The starting design is an antibody Fv directed at a thioredoxin domain-containing protein from an unclassified Zierdtviridae virus.

Target sequence: MTGLNPERVDQKYLDENVLHREGTPHLVYVTGDDDFYKRLVYPVLEEVISSTDGDMTVVEVDAFGDATFPADYQVLFVPTMFFFRRGEVQQSVTGIIPTDILMELARGACKPTTAEMLAEQLREAQEKTGQG

Starting design: VH: QVQLQQSDAELVKPGASVKISCKASGYTFDTNFTHWAKQKPEQGLEWIGYISLFFGIIKYNEKFKGKATLTADKSSSTAYMQLNSLTSEDSAVYFCKRDDSVHWGQGTTLTVSS VL: DIQMTQSPASLSVSVGETVTITCRASENVGNALAWYQQKQGKSPQLLVYAASNLLDGVPSRFSGSGSGTQYSLKINSLQSEDFGSYYCQHIYSTPETFGGGTRLEIK

Residues are numbered sequentially along each chain, without an antibody numbering scheme. Binder residues carry the label VH or VL, and all others belong to the target. Every structure and change in binding described here comes from computation, with no measurement to confirm it.

VH sits over the target's I96–P98 loop and the adjoining helix. VH F33 and VH Y50 rest on P98, while VH K59 forms a salt bridge with target D100. VL covers a neighbouring helical face, where VL Y49 lies against F36, R39 and L40, and VL Y92 reaches E47.

## Candidate 1

VL A32L, I91N, Y92R and E96Y together are predicted to boost binding. VL L32 spans P43, V44 and E47, where alanine only grazed V44. VL N91 hydrogen-bonds to T99, and VL R92 adds a salt bridge with E47. VL E96 held a negative charge near target D100, whereas tyrosine hydrogen-bonds to that residue and leans on P98.

Better charge matching and fuller packing are both plausible causes, though no substitution is isolated. This candidate becomes the parent sequence.

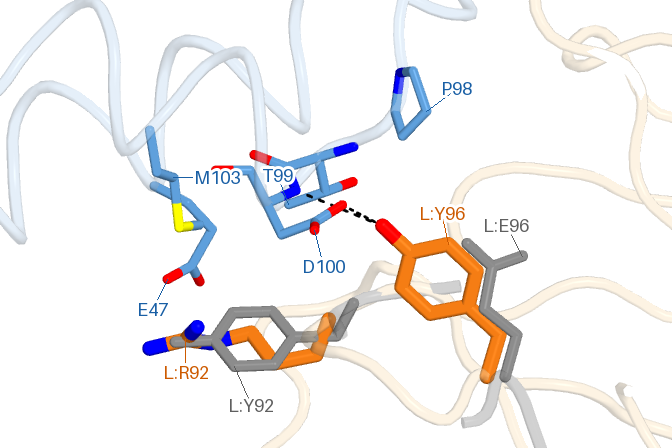
VL Y92R and E96Y near target E47, P98, T99 and D100, with old side chains in gray, new ones in orange and target residues in blue. Throughout, dashed lines are the polar contacts of just the one model drawn; the text goes by what most predictions agree on, which may be fewer bonds.

## Candidate 2

With VH F33G, predicted affinity decreases sharply. The phenylalanine covers I97, P98 and I101, and without it the complex cannot be modelled reliably. Glycine probably leaves this hydrophobic patch uncovered and may also loosen CDR-H1. The parent sequence is kept.

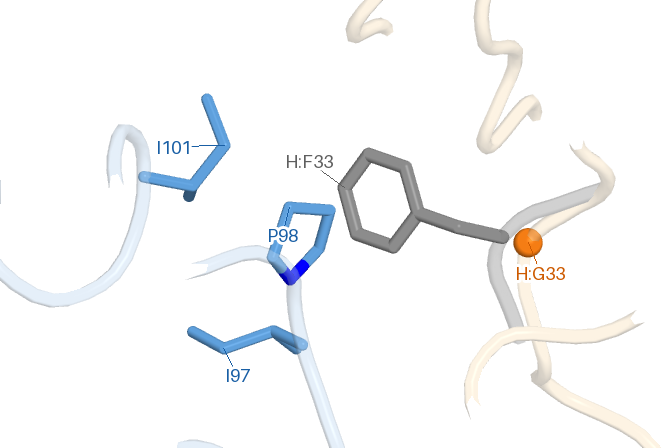
VH F33G laid onto the parent's pose, beside target I97, P98 and I101.

## Candidate 3

Combining VH D99S with VL Y49F and Y96F leaves the score about level. VH S99 touches I96 instead of I97 and P98. VL F49 gives up F36 and a hydrogen bond to R39, while VL F96 stays on P98 but loses its hydrogen bonds to T99 and D100. Either these bonds add little or the changes offset one another. None is carried forward.

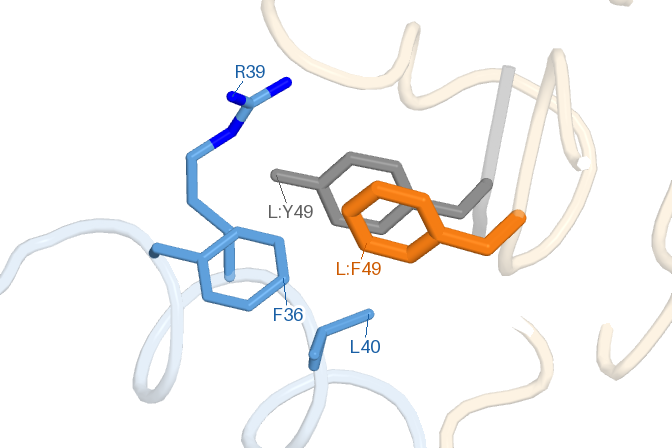
VL Y49F beside target F36, R39 and L40.

## Candidate 4

VL N31K is expected to enhance affinity. Asparagine hardly reaches the target's M1, but the longer lysine lies against it. That extra reach may help, although a contact at a chain end is a tentative explanation. Lysine joins the parent sequence.

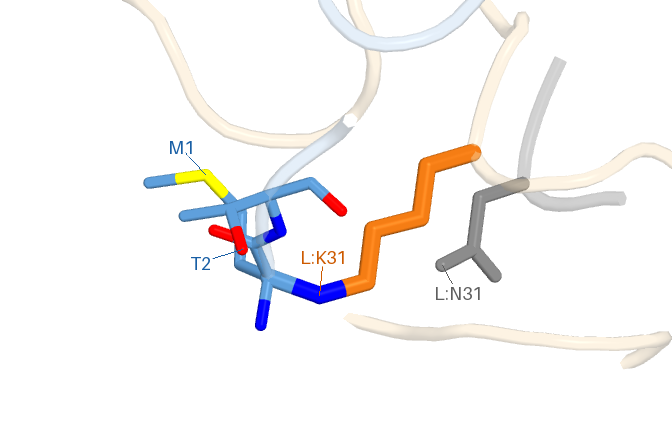
VL N31K near target M1 and T2.

## Candidate 5

VH V102A scores above its parent. Both side chains touch F36, but with alanine present, VH R98 and VH D100 form hydrogen bonds to Y37. The smaller residue may let CDR-H3 settle more favorably. The substitution is retained, even though VL K31 leaves M1 and VH K59 loses a salt bridge with E104.

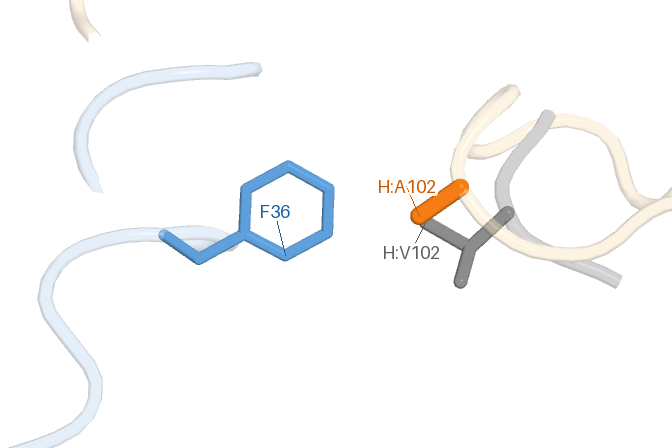
VH V102A against target F36.

## Candidate 6

Predicted affinity increases with VH F29V, VH T31N and VL N53Y. The two VH positions, previously without lasting target contact, now brush T94 and I96 respectively. VL Y53 rests on R39 as asparagine did. Meanwhile, VH F55 leaves V93 and I97, and VH R98 loses its bond to Y37. These contacts do not readily explain the gain. All three substitutions enter the parent sequence.

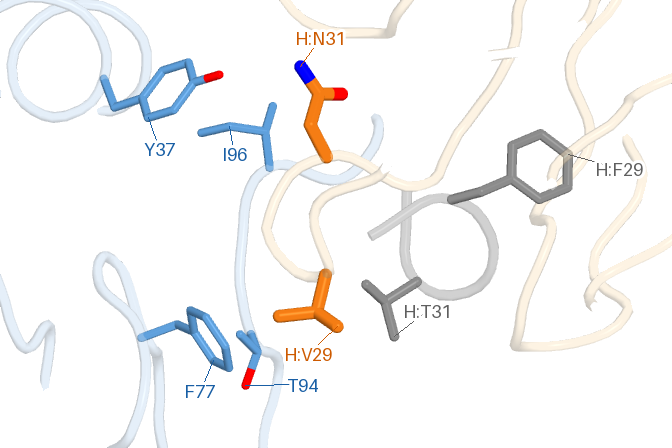
VH F29V and T31N near target Y37, T94 and I96, with the old binder laid onto the new pose.

## Candidate 7

VH D100V is predicted to diminish binding greatly. The aspartate lies against F36 and Y37 and hydrogen-bonds to Y37, while valine touches L40 instead. VH D99 also loses P98, and VH A102 loses F36. This suggests that the polar side chain helps position the whole loop, so the aspartate stays.

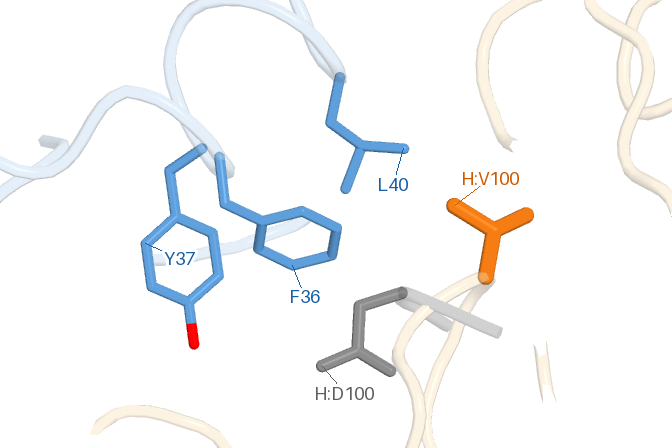
VH D100V among target F36, Y37 and L40.

## Candidate 8

A candidate carrying VH D30I, VL K31N and VL L32A scores far below the parent sequence, and no dependable pose emerges. Both VL substitutions restore starting residues, removing the leucine that covers P43 and V44 and the lysine that skims P43. VH D30 had only light contact with I96. Lost VL packing may contribute, but its effect cannot be separated from the VH change. The set is discarded.

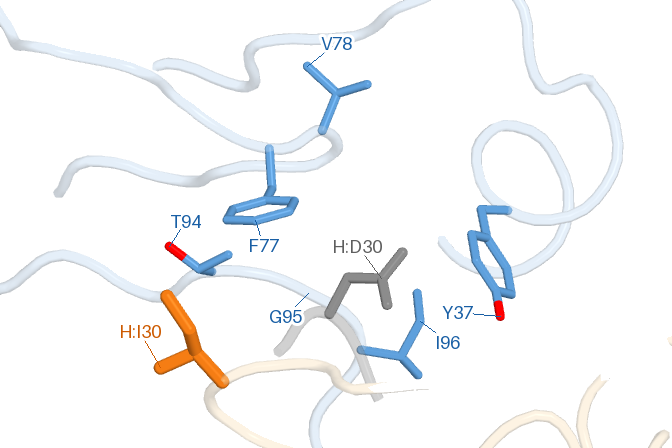
VH D30I laid onto the parent's pose, near target Y37, F77, T94 and I96.

## Candidate 9

VH Y50F has essentially no effect on predicted affinity. The ring stays on P98 and I101 but loses its contact and hydrogen bond with target D100, while VH F33 leaves I101. VL T94 now hydrogen-bonds to target D100 and may compensate for the missing hydroxyl. The parent sequence keeps tyrosine.

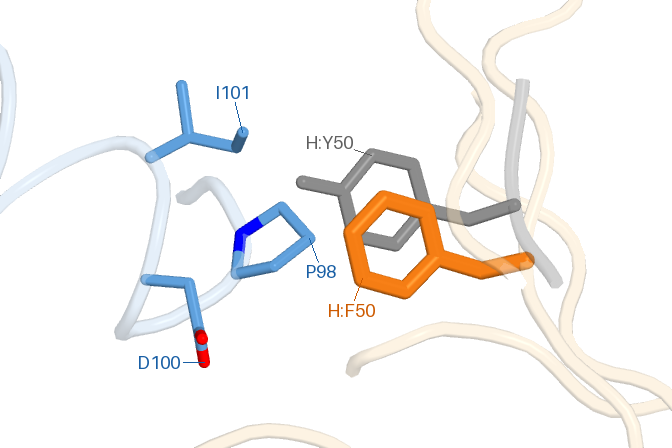
VH Y50F beside target P98, D100 and I101.

## Candidate 10

VL L32I, Y53D and R92K give a design that is superior by the score. VL I32 preserves the packing on P43 and V44, and VL K92 preserves the salt bridge with E47. VL D53 adds a salt bridge with R39, which tyrosine only rested against. Elsewhere, VH N31 gains a hydrogen bond to the I96 backbone.

The new charge pair is an appealing explanation, but it is not tested alone. This becomes the parent sequence.

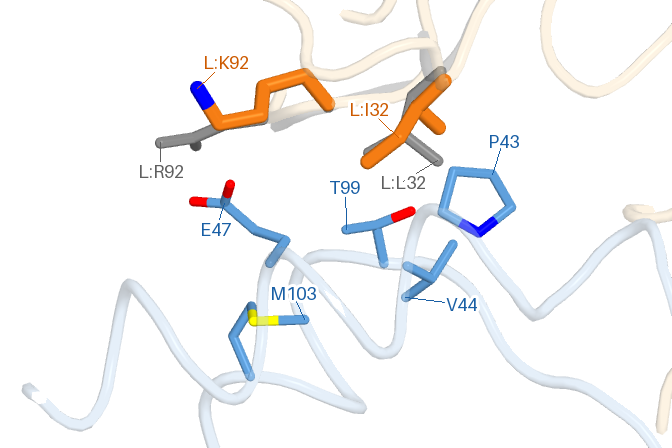
VL L32I and R92K near target P43, V44 and E47.

## Candidate 11

The score hardly moves with VH D99F. Phenylalanine keeps the P98 contact and extends to I97, and VH T28 gains a hydrogen bond to Y37. Added contact evidently need not improve a design, and this position seems to tolerate quite different side chains. The substitution is not adopted.

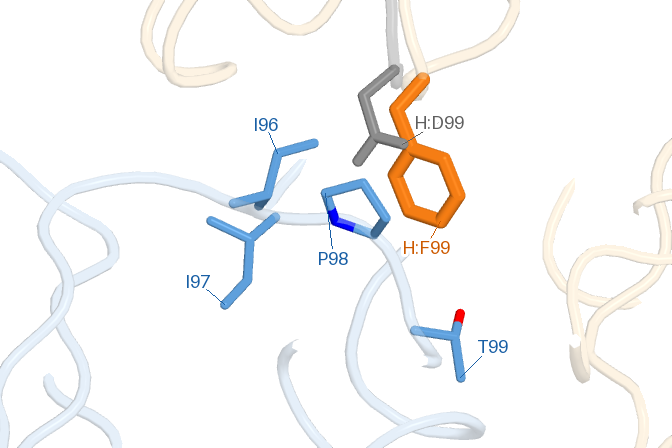
VH D99F beside target I96, I97, P98 and T99.

## Candidate 12

Together, VH F33L, VL Y49K and VL D53A are expected to reduce affinity severely. The complex has no reliable placement, so the new contacts are unknown. One aromatic ring is removed from I97, P98 and I101, and another from F36, R39 and L40. R39 also loses its acidic partner and may face a repelling lysine. Any of these could matter, and the parent sequence stands.

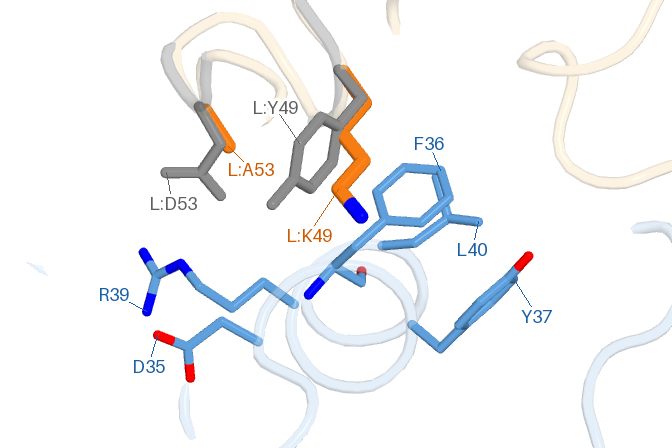
VL Y49K and D53A laid onto the parent's pose, near target F36, R39 and L40.

## Candidate 13

The combination of VH N31G, VH I57V, VL Y49R and VL N91G is far inferior by the score, and its pose is uncertain. In the parent, VH N31 hydrogen-bonds to the backbone of T94 and I96, VH I57 touches I101, and VL N91 makes a backbone hydrogen bond to T99. The glycines may loosen their loops, while arginine replaces the VL Y49 ring with a positive charge near R39. No single cause can be assigned, and nothing is retained.

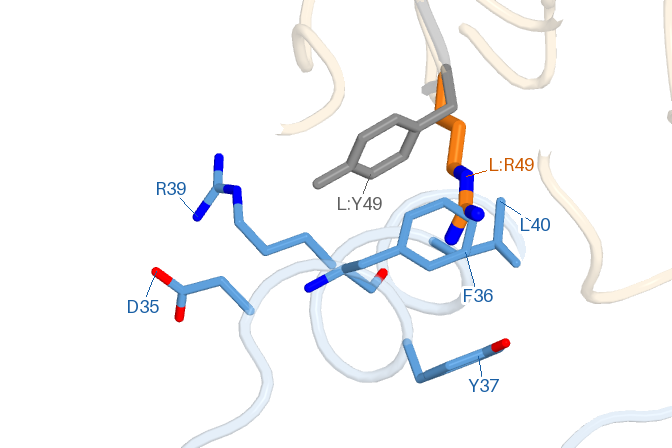
VL Y49R laid onto the parent's pose, near target F36, R39 and L40.

## Candidate 14

Predicted affinity decreases steeply with VH F33M, VH D99N and VL K92L. Methionine merely grazes I101, VH N99 trades P98 for faint contacts around T94, and leucine loses the salt bridge with E47. The pose shifts, with VH V29 leaving Y37 and I96, and VH D30 leaving I96. Weakening anchors on both chains may allow this drift. The parent sequence is unchanged.

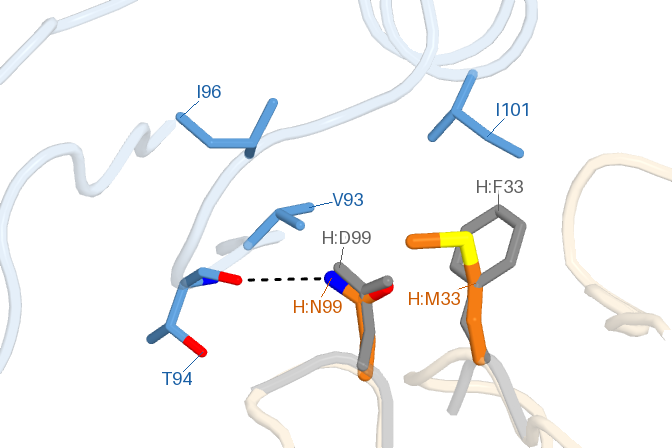
VH F33M and D99N near target V93, T94, I96 and I101, with the old binder laid onto the new pose.

## Candidate 15

VH F33I with VL D53L and L55F scores below the parent. Isoleucine holds I97 and P98 but misses I101. VL L53 touches R39 without a salt bridge, and VL F55 stays on F36. VH F55 gains V93, I101 and L105, but VH V29 and D30 lose their hold on I96. The new hydrophobic contacts apparently fail to repay the losses, so these substitutions are dropped.

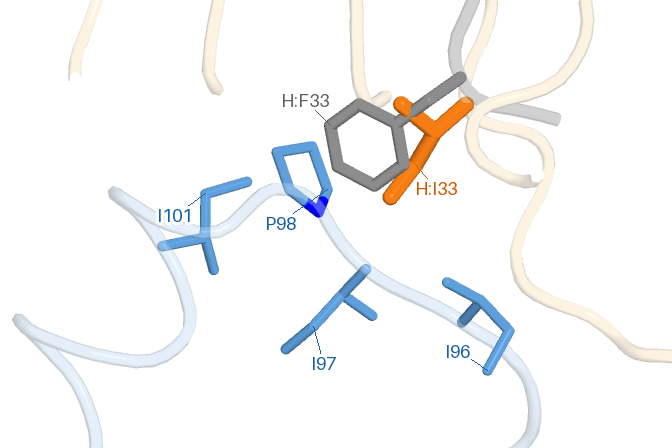
VH F33I beside target I96, I97, P98 and I101.

## What the predictions favor

Candidate 10 is the best design overall. It scores far above the start and has a confidently modelled interface. It carries VH F29V, T31N and V102A, with VL N31K, A32I, N53D, I91N, Y92K and E96Y.

Final design: VH: QVQLQQSDAELVKPGASVKISCKASGYTVDNNFTHWAKQKPEQGLEWIGYISLFFGIIKYNEKFKGKATLTADKSSSTAYMQLNSLTSEDSAVYFCKRDDSAHWGQGTTLTVSS VL: DIQMTQSPASLSVSVGETVTITCRASENVGKILAWYQQKQGKSPQLLVYAASDLLDGVPSRFSGSGSGTQYSLKINSLQSEDFGSYYCQHNKSTPYTFGGGTRLEIK

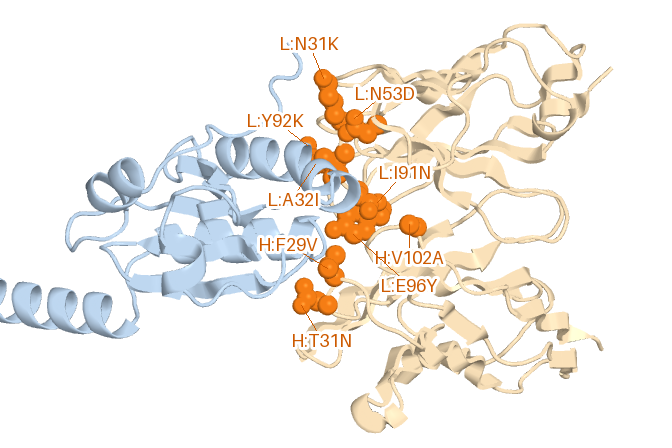
The final complex, with the target in pale blue, the binder in pale orange and side chains that differ from the start as orange spheres.

The predictions favor covering two hydrophobic areas of this target. On I97, P98 and I101, phenylalanine at VH 33 appears central: every candidate that replaces it fares worse, although only glycine is tested alone. A ring at VH 50 supports it and can do without its hydroxyl. Along the face from F36 to V44, the favored arrangement is an aromatic residue at VL 49, leucine or isoleucine at VL 32, and a small alanine at VH 102.

Around these areas, the higher-scoring designs match the target's polar groups. VH D100 bonds to Y37, VH N31 meets the backbone near I96, VL D53 pairs with R39, and a basic residue at VL 92 pairs with E47. A neutral aromatic at VL 96 suits the neighbourhood of target D100. Lysine is preferred to asparagine at VL 31, while VH 99 is comparatively permissive.

The clearest changes to avoid are stripping the ring from VH 33 and replacing VH D100 with valine. Grouped substitutions also argue, less directly, against a positive charge at VL 49, an acid at VL 96, and giving up the salt bridges to R39 and E47.